# Editing a minibinder against a PIN domain protein

We start with a 76-residue minibinder that lays its first helix across the target, a PIN domain-containing protein from Bacteroidota, with its fourth helix touching alongside. All structures and outcomes here are computed, not measured.

Target: MRHLFLDTNVLIDFLADRKPFSIDAAKLFNHALNKKATIYLATVSYNNIYYIIRQTSSHADAINILSELQDWTEAIDVSKEVIRQALKSDFRDFEDAIQYHCAKALPIIDCIVTRDTKDFRTSSIPTMTPREALTLIDNTSQT

Starting binder: MTKARLILQAFYGGVEESKPLSEEQQKFFDEEYEKFLEKNKNPSDEAAKEFLEFLEKEFGSNPKFIEIIKKFKSRL

Predicted structure:
Amino acid sequence: MRHLFLDTNVLIDFLADRKPFSIDAAKLFNHALNKKATIYLATVSYNNIYYIIRQTSSHADAINILSELQDWTEAIDVSKEVIRQALKSDFRDFEDAIQYHCAKALPIIDCIVTRDTKDFRTSSIPTMTPREALTLIDNTSQT
Amino acid sequence: MTKARLILQAFYGGVEESKPLSEEQQKFFDEEYEKFLEKNKNPSDEAAKEFLEFLEKEFGSNPKFIEIIKKFKSRL
Repeated sequence: MRHLFLDTNVLIDFLADRKPFSIDAAKLFNHALNKKATIYLATVSYNNIYYIIRQTSSHADAINILSELQDWTEAIDVSKEVIRQALKSDFRDFEDAIQYHCAKALPIIDCIVTRDTKDFRTSSIPTMTPREALTLIDNTSQT
Repeated sequence: MTKARLILQAFYGGVEESKPLSEEQQKFFDEEYEKFLEKNKNPSDEAAKEFLEFLEKEFGSNPKFIEIIKKFKSRL
């Protein structure tokens, strides 16, 4: 069983069907629905996802999508400690700092999944593209 | 975007991962999947079920694909 932290952009790629990125994201969510992997996200991602979906969908649709996401994934709280650590970190994007420290707070996390691994290059946790994470899941199934 | 669309997207991801179809079958499936979503951008659960049942009829001789369909149909 692999434990994958998905950054907000990868989540939105799937939830808003953003081609061509949505294909590998859909494969990751397929693995989560089949319990071959567990997908994690920071609770702050819910807010960002809501506003992106609302650009093309109703409030009711956005709530239904977020409720489904809640059933498919595990959320990691943005605690006071996460915020304190993010404020001390060298990340240029504060949201990336928050996400990193959420993932770091949960030792079972195998990797952070992002389209641009350079955003997390200072991470002590392995960072992978969706394609690389799919390969990691496949290798686990063979063992 | 609807729950049913997300389920169909994950279904498509599963087909792409396991590759249960021949090249000719995959081409037909890709065409029908694209047509369905173009016509039903935000499908209801019932519309998505009807699409999966259509696929069950078209690919009834492929037990691996039928197993995948039934798994995702149960989520609707």

On binder helix 1, Leu6, Ile7 and Ala10 meet a hydrophobic patch formed by the target's Phe14, Leu15, Ile65 and Trp72. Helix 4 rests on target Leu33. Each variant builds on the current lead, and its edits carry forward only if it takes over.

## M1D/Q9M

The binder's Met1, in the opening loop, touches target Ala16 and Ile65, while Gln9 in helix 1 hydrogen-bonds to the target's Phe14 backbone. Modelled in complex, this variant seems a weaker binder. Asp1 keeps little contact, Met9 reaches hydrophobic residues, and the pose shifts, breaking binder Arg5's salt bridge. Either edit could be responsible.

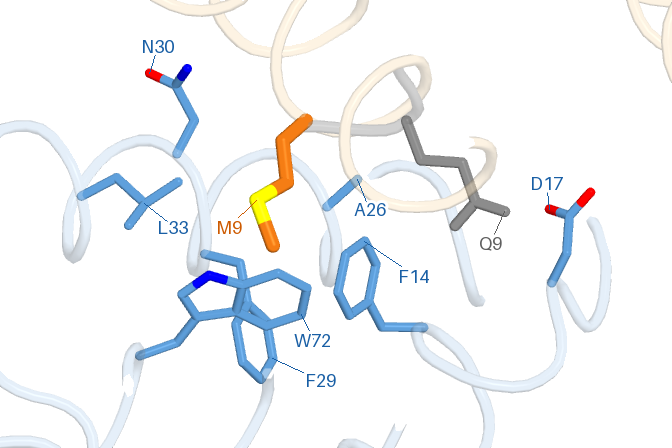
Q9M, with the old side chain gray, the new one orange, and target residues including Phe14, Phe29 and Trp72 blue. The close-ups each come from a single predicted structure, whose polar contacts are dashed; the text counts only contacts that most of the models share.

## R5E/K71S

Arg5 in helix 1 pairs with target Asp17, and Lys71 in helix 4 grazes target Asn34. The edits are predicted to destabilize the complex greatly. No reliable pose emerges, so repulsion between Glu5 and Asp17 is only a guess.

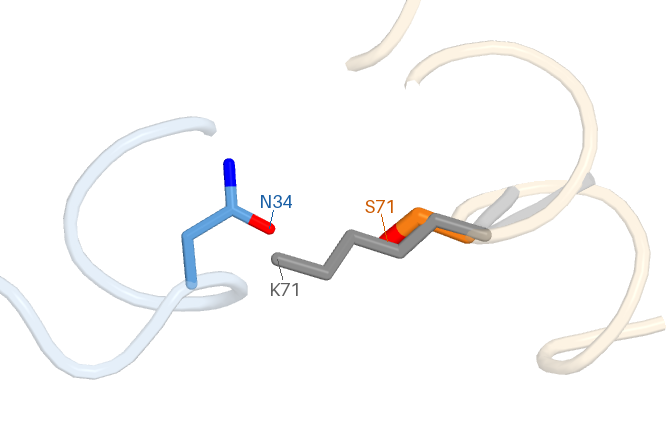
K71S beside target Asn34.

## K3R/R75F

Lys3 in helix 1 leans on target Glu68, and Arg75 in helix 4 on target Leu33. Given these edits, the binder will likely bind far better, and this becomes the current lead. Arg3 adds a salt bridge to Glu68, while Phe75 offers Leu33 a nonpolar ring. Both make chemical sense, but we cannot divide the credit.

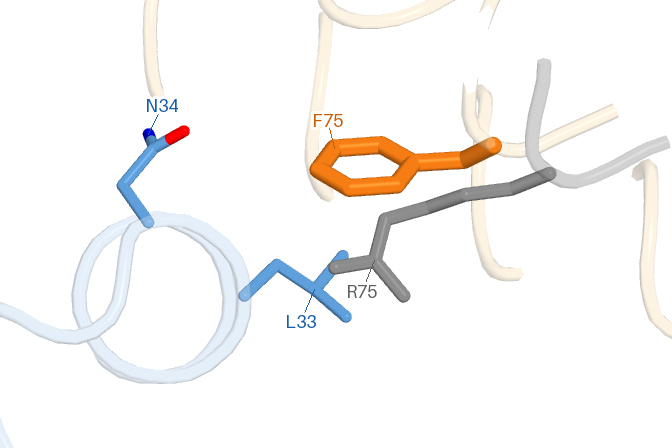
R75F beside target Leu33 and Asn34.

## Y12I/E17D

Further along helix 1, Tyr12 touches target Ile23, and Glu17 lies against target Lys27. Bearing these edits, the binder is expected to bind about as strongly, so the lead stays. Ile12 scarcely reaches Ile23, while the new aspartate keeps Lys27 and hydrogen-bonds to target His31, perhaps an even trade.

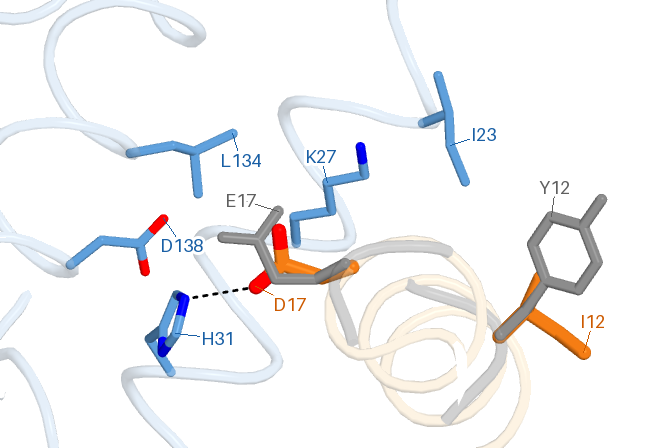
Y12I and E17D with target Ile23, Lys27 and His31.

## A10F/F75K

Ala10 makes a backbone hydrogen bond to target Asn30, and Phe75 covers target Leu33. Against the current lead, the computed outcome is strongly negative. Phe10 reaches target Phe14, Phe29, Leu33 and Trp72, but Lys75 nearly leaves Leu33, and binder Glu17 loses target Lys27. The bulky ring may disturb how helix 1 sits, despite its added contacts.

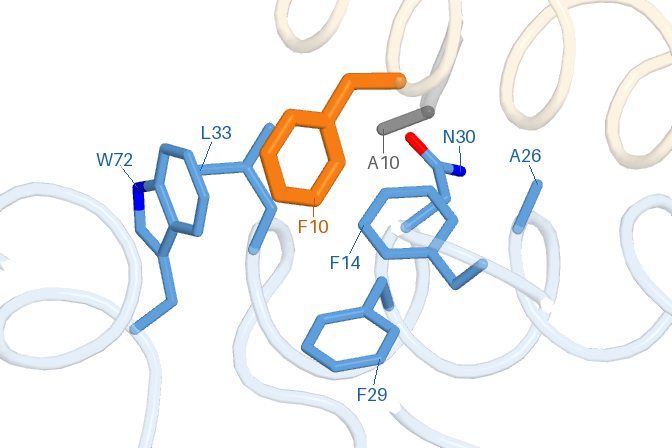
A10F among target Phe14, Phe29, Leu33 and Trp72.

## E17P/F72E

Glu17 rests on target Lys27, and Phe72 in helix 4 on target Leu33. This variant shows a large loss in predicted affinity. It cannot be placed with confidence, though proline may strain helix 1, and glutamate is plausibly a poor partner for leucine.

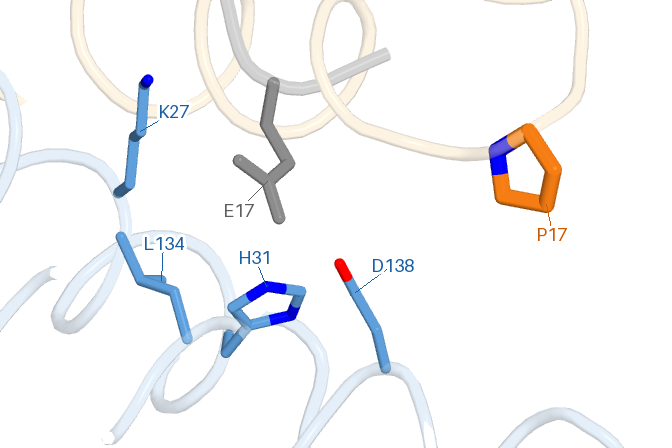
E17P, laid onto the earlier pose, near target Lys27 and His31.

## A10G/E17K

Again we edit Ala10, bonded to target Asn30, and Glu17, beside target Lys27. The modelled variant appears a far weaker binder. There is no trustworthy pose to inspect; glycine may loosen the helix, and lysine may repel Lys27.

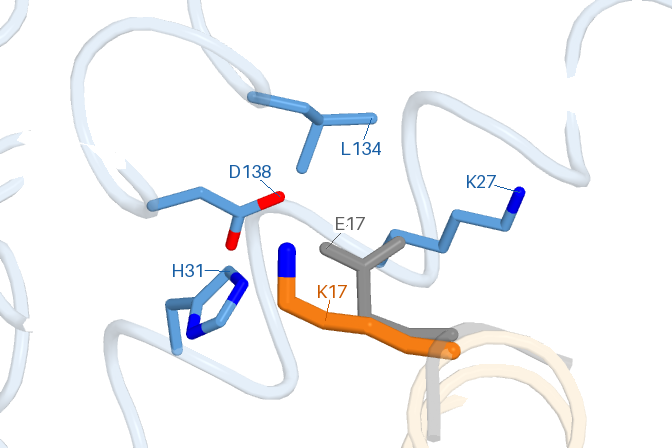
E17K, laid onto the earlier pose, near target Lys27, His31 and Asp138.

## Q9N/E16W

Gln9 bonds to the target's Phe14 backbone and touches its Asp17, while Glu16 in helix 1 skims target Ile23 and Lys27. The prediction is a less stable complex. Asn9 loses the hydrogen bond, probably for lack of reach, and Trp16 finds almost nothing to rest on.

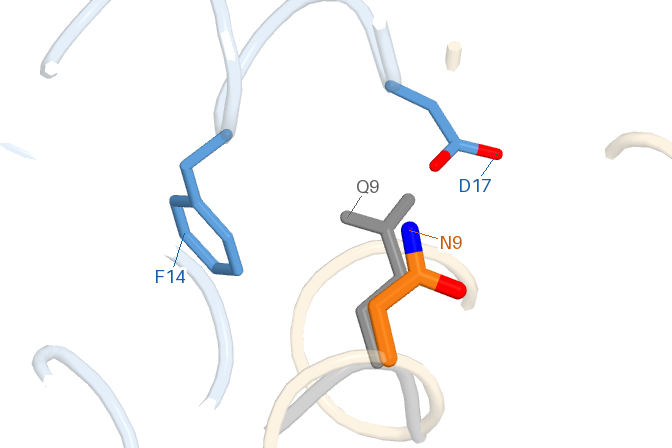
Q9N beside target Phe14 and Asp17.

## L6I/Q9Y

Leu6 nestles among target Phe14, Leu15, Glu68 and Trp72, near Gln9's bond to the Phe14 backbone. With these edits, the binder is expected to bind worse. Ile6 stays in the patch, and Tyr9 hydrogen-bonds to target Asp17 instead. Isoleucine's branching may suit the helix less, but the contacts give no clear explanation.

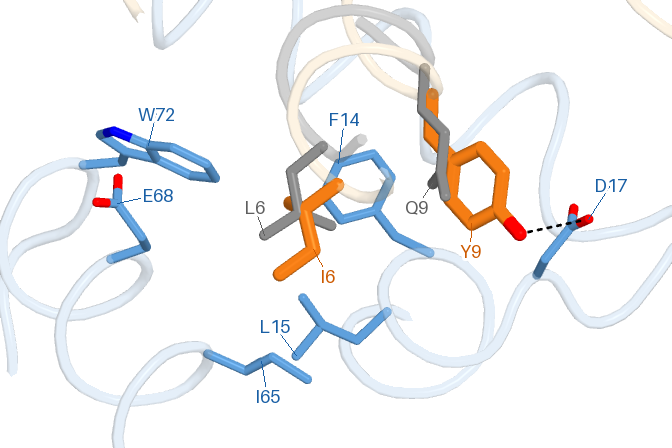
L6I and Q9Y with target Phe14, Leu15, Asp17 and Trp72.

## K71L/F75S

In the current lead, Lys71 hydrogen-bonds to target Asn34 and Phe75 sits on target Leu33. Carrying these edits, the binder is predicted to bind less strongly. Leu71 cannot make that side-chain bond and Ser75 has no lasting contact, which may loosen helix 4's hold.

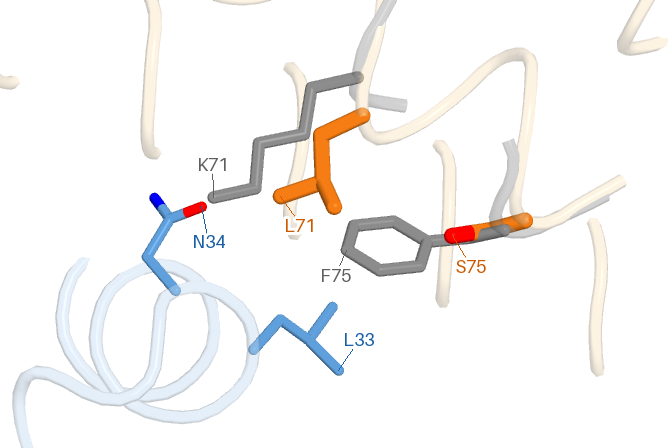
K71L and F75S beside target Leu33 and Asn34.

## E16L/F72Y

Glu16 only brushes target Ile23 and Lys27, while Phe72 contacts target Leu33. The computed outcome is positive for binding, and both edits join the lead. Leu16 remains peripheral, but Tyr72 hydrogen-bonds to target Asn30 and Asn34, as binder Ala10 gives up its bond to Asn30. A hydroxyl meeting these amides is a plausible reason, although Leu16 may contribute.

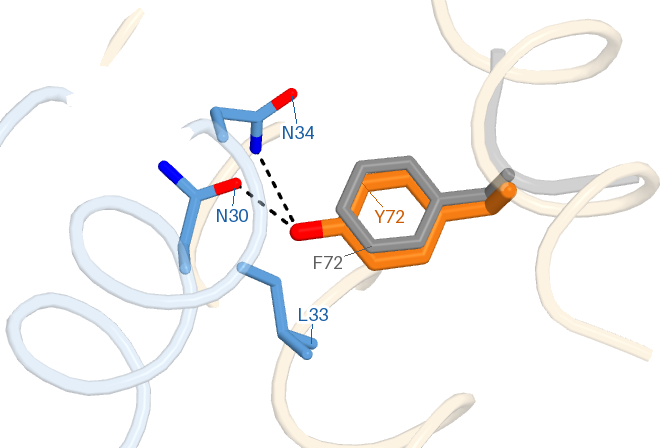
F72Y with target Asn30, Leu33 and Asn34.

## I7T/E17P

Ile7 touches target Trp72, and Glu17 now meets target Lys27 and hydrogen-bonds to target His31. Predicted affinity falls sharply. Thr7 hardly reaches Trp72, Pro17 loses His31, and binder Met1 and Arg5 shed contacts too. Both new residues are poorer helix formers, which may compound those losses.

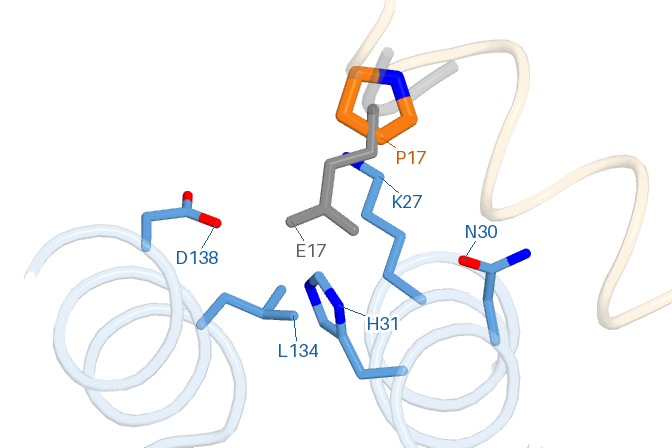
E17P near target Lys27, Asn30 and His31.

## R5E/L6F

Arg5 pairs with target Asp17 but lies near the target's positive Lys19; Leu6 contacts target Phe14, Leu15 and Trp72. As modelled, this variant seems about as good a binder, and the lead stays. Glu5 makes no stable contact, while Phe6 spreads further, including to target Phe29 and Leu69. Wider packing may offset the lost salt bridge.

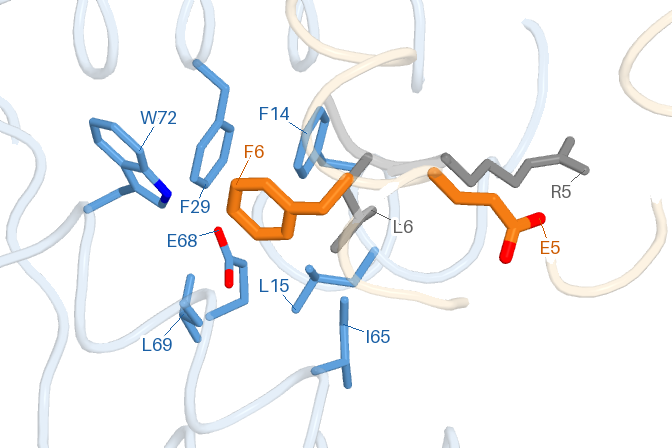
R5E and L6F with target Phe14, Phe29, Leu69 and Trp72.

## M1L/F75V

Met1 lies on target Ala16 and Ile65, and Phe75 on target Leu33. These edits destabilize the computed complex. Leu1 trades Ala16 for target Ile53, Val75 falls short of Leu33, and binder Tyr72 loses its bond to target Asn34. Shorter reach at either position could be the cause.

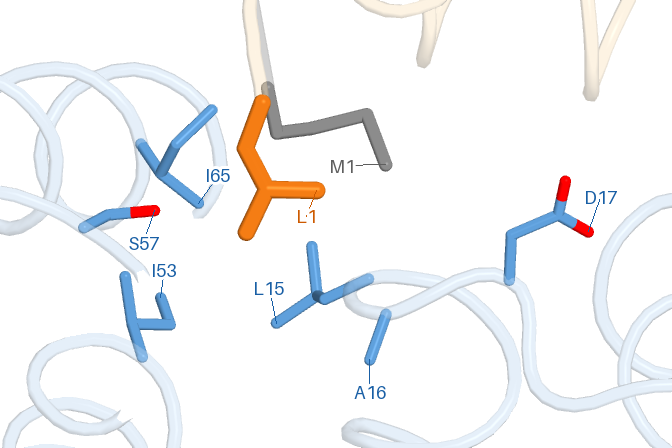
M1L among target Ala16, Ile53 and Ile65.

## A10Y/E17H

Ala10 lightly touches target Phe14, Ala26, Phe29, Asn30 and Leu33, and Glu17 bonds to target His31. Given these edits, the binder will likely bind far worse. No dependable pose results, but tyrosine may crowd alanine's niche, and histidine removes the negative charge beside target Lys27.

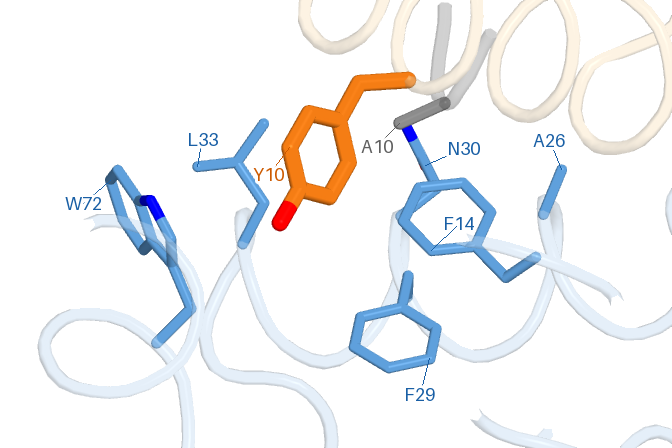
A10Y among target Phe14, Ala26, Phe29 and Asn30.

## I7L/Q9M

Ile7 rests against target Trp72, and Gln9 bonds to the target's Phe14 backbone. Bearing this pair, the binder is predicted to bind more strongly, and it becomes the current lead. Leu7 spans target Leu33 and Trp72, while Met9 lies along target Phe14 and Asp17. Better nonpolar packing may outweigh the hydrogen bonds lost from Gln9 and between binder Tyr72 and target Asn34.

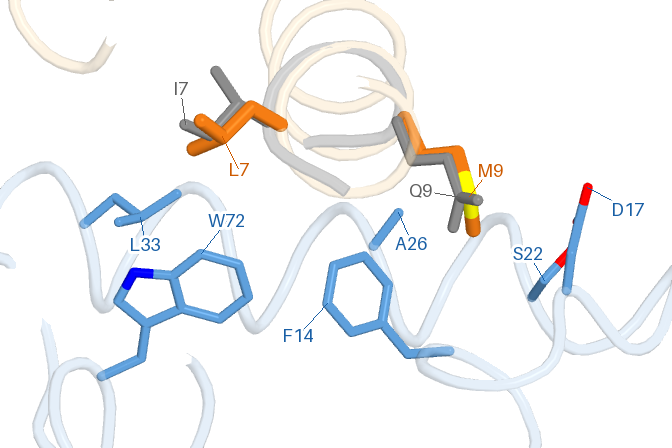
I7L and Q9M with target Phe14, Asp17, Leu33 and Trp72.

## R5H/F75E

Arg5 forms its salt bridge with target Asp17, and Phe75 covers target Leu33. The computed outcome is roughly flat, so neither edit is kept. His5 hydrogen-bonds to Asp17, Glu75 finds no steady partner, and binder Leu7 loses Leu33. Binder Lys71 now touches Leu33 and bonds to its backbone, perhaps compensating.

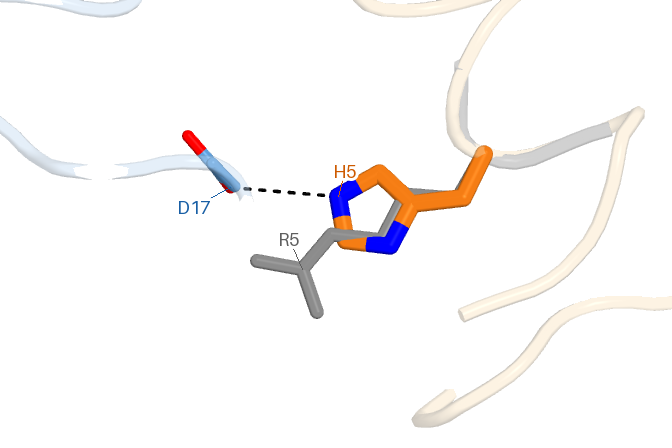
R5H beside target Asp17.

## K3R/I7L/Q9M/E16L/F72Y/R75F

The best design overall carries these six edits and is predicted to bind far better than the start, with a confidently modelled interface.

Final binder: MTRARLLLMAFYGGVLESKPLSEEQQKFFDEEYEKFLEKNKNPSDEAAKEFLEFLEKEFGSNPKFIEIIKKYKSFL

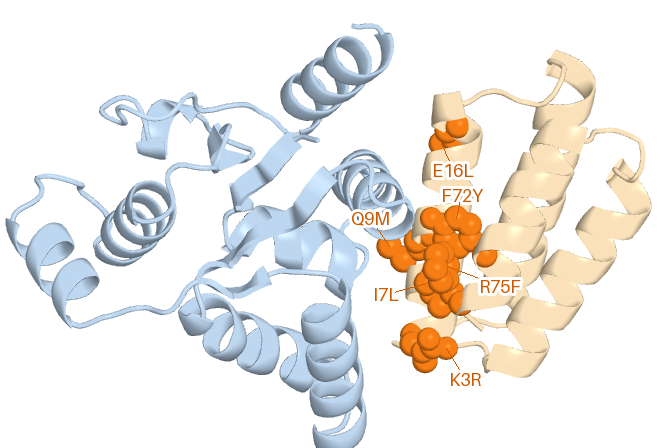
The final complex, with the target pale blue, the binder pale orange, and side chains that differ from the start as orange spheres.

So what does this target want? Because edits came in pairs, we can only infer. The predictions favor a nonpolar face of binder Met1, Leu6, Leu7 and Met9 over the patch around target Phe14, Ile65 and Trp72. Polar partners surround it: binder Arg3 for target Glu68, binder Glu17 for target Lys27 and His31, and binder Tyr72 for target Asn30. Binder Arg5 suits target Asp17 and binder Phe75 suits target Leu33, though both seem replaceable when other contacts form.

The predictions also favor keeping alanine at binder position 10 and an acid at 17. Avoid glycine or aromatic rings at the first, and proline, lysine or histidine at the second: every variant carrying one is predicted to bind far worse.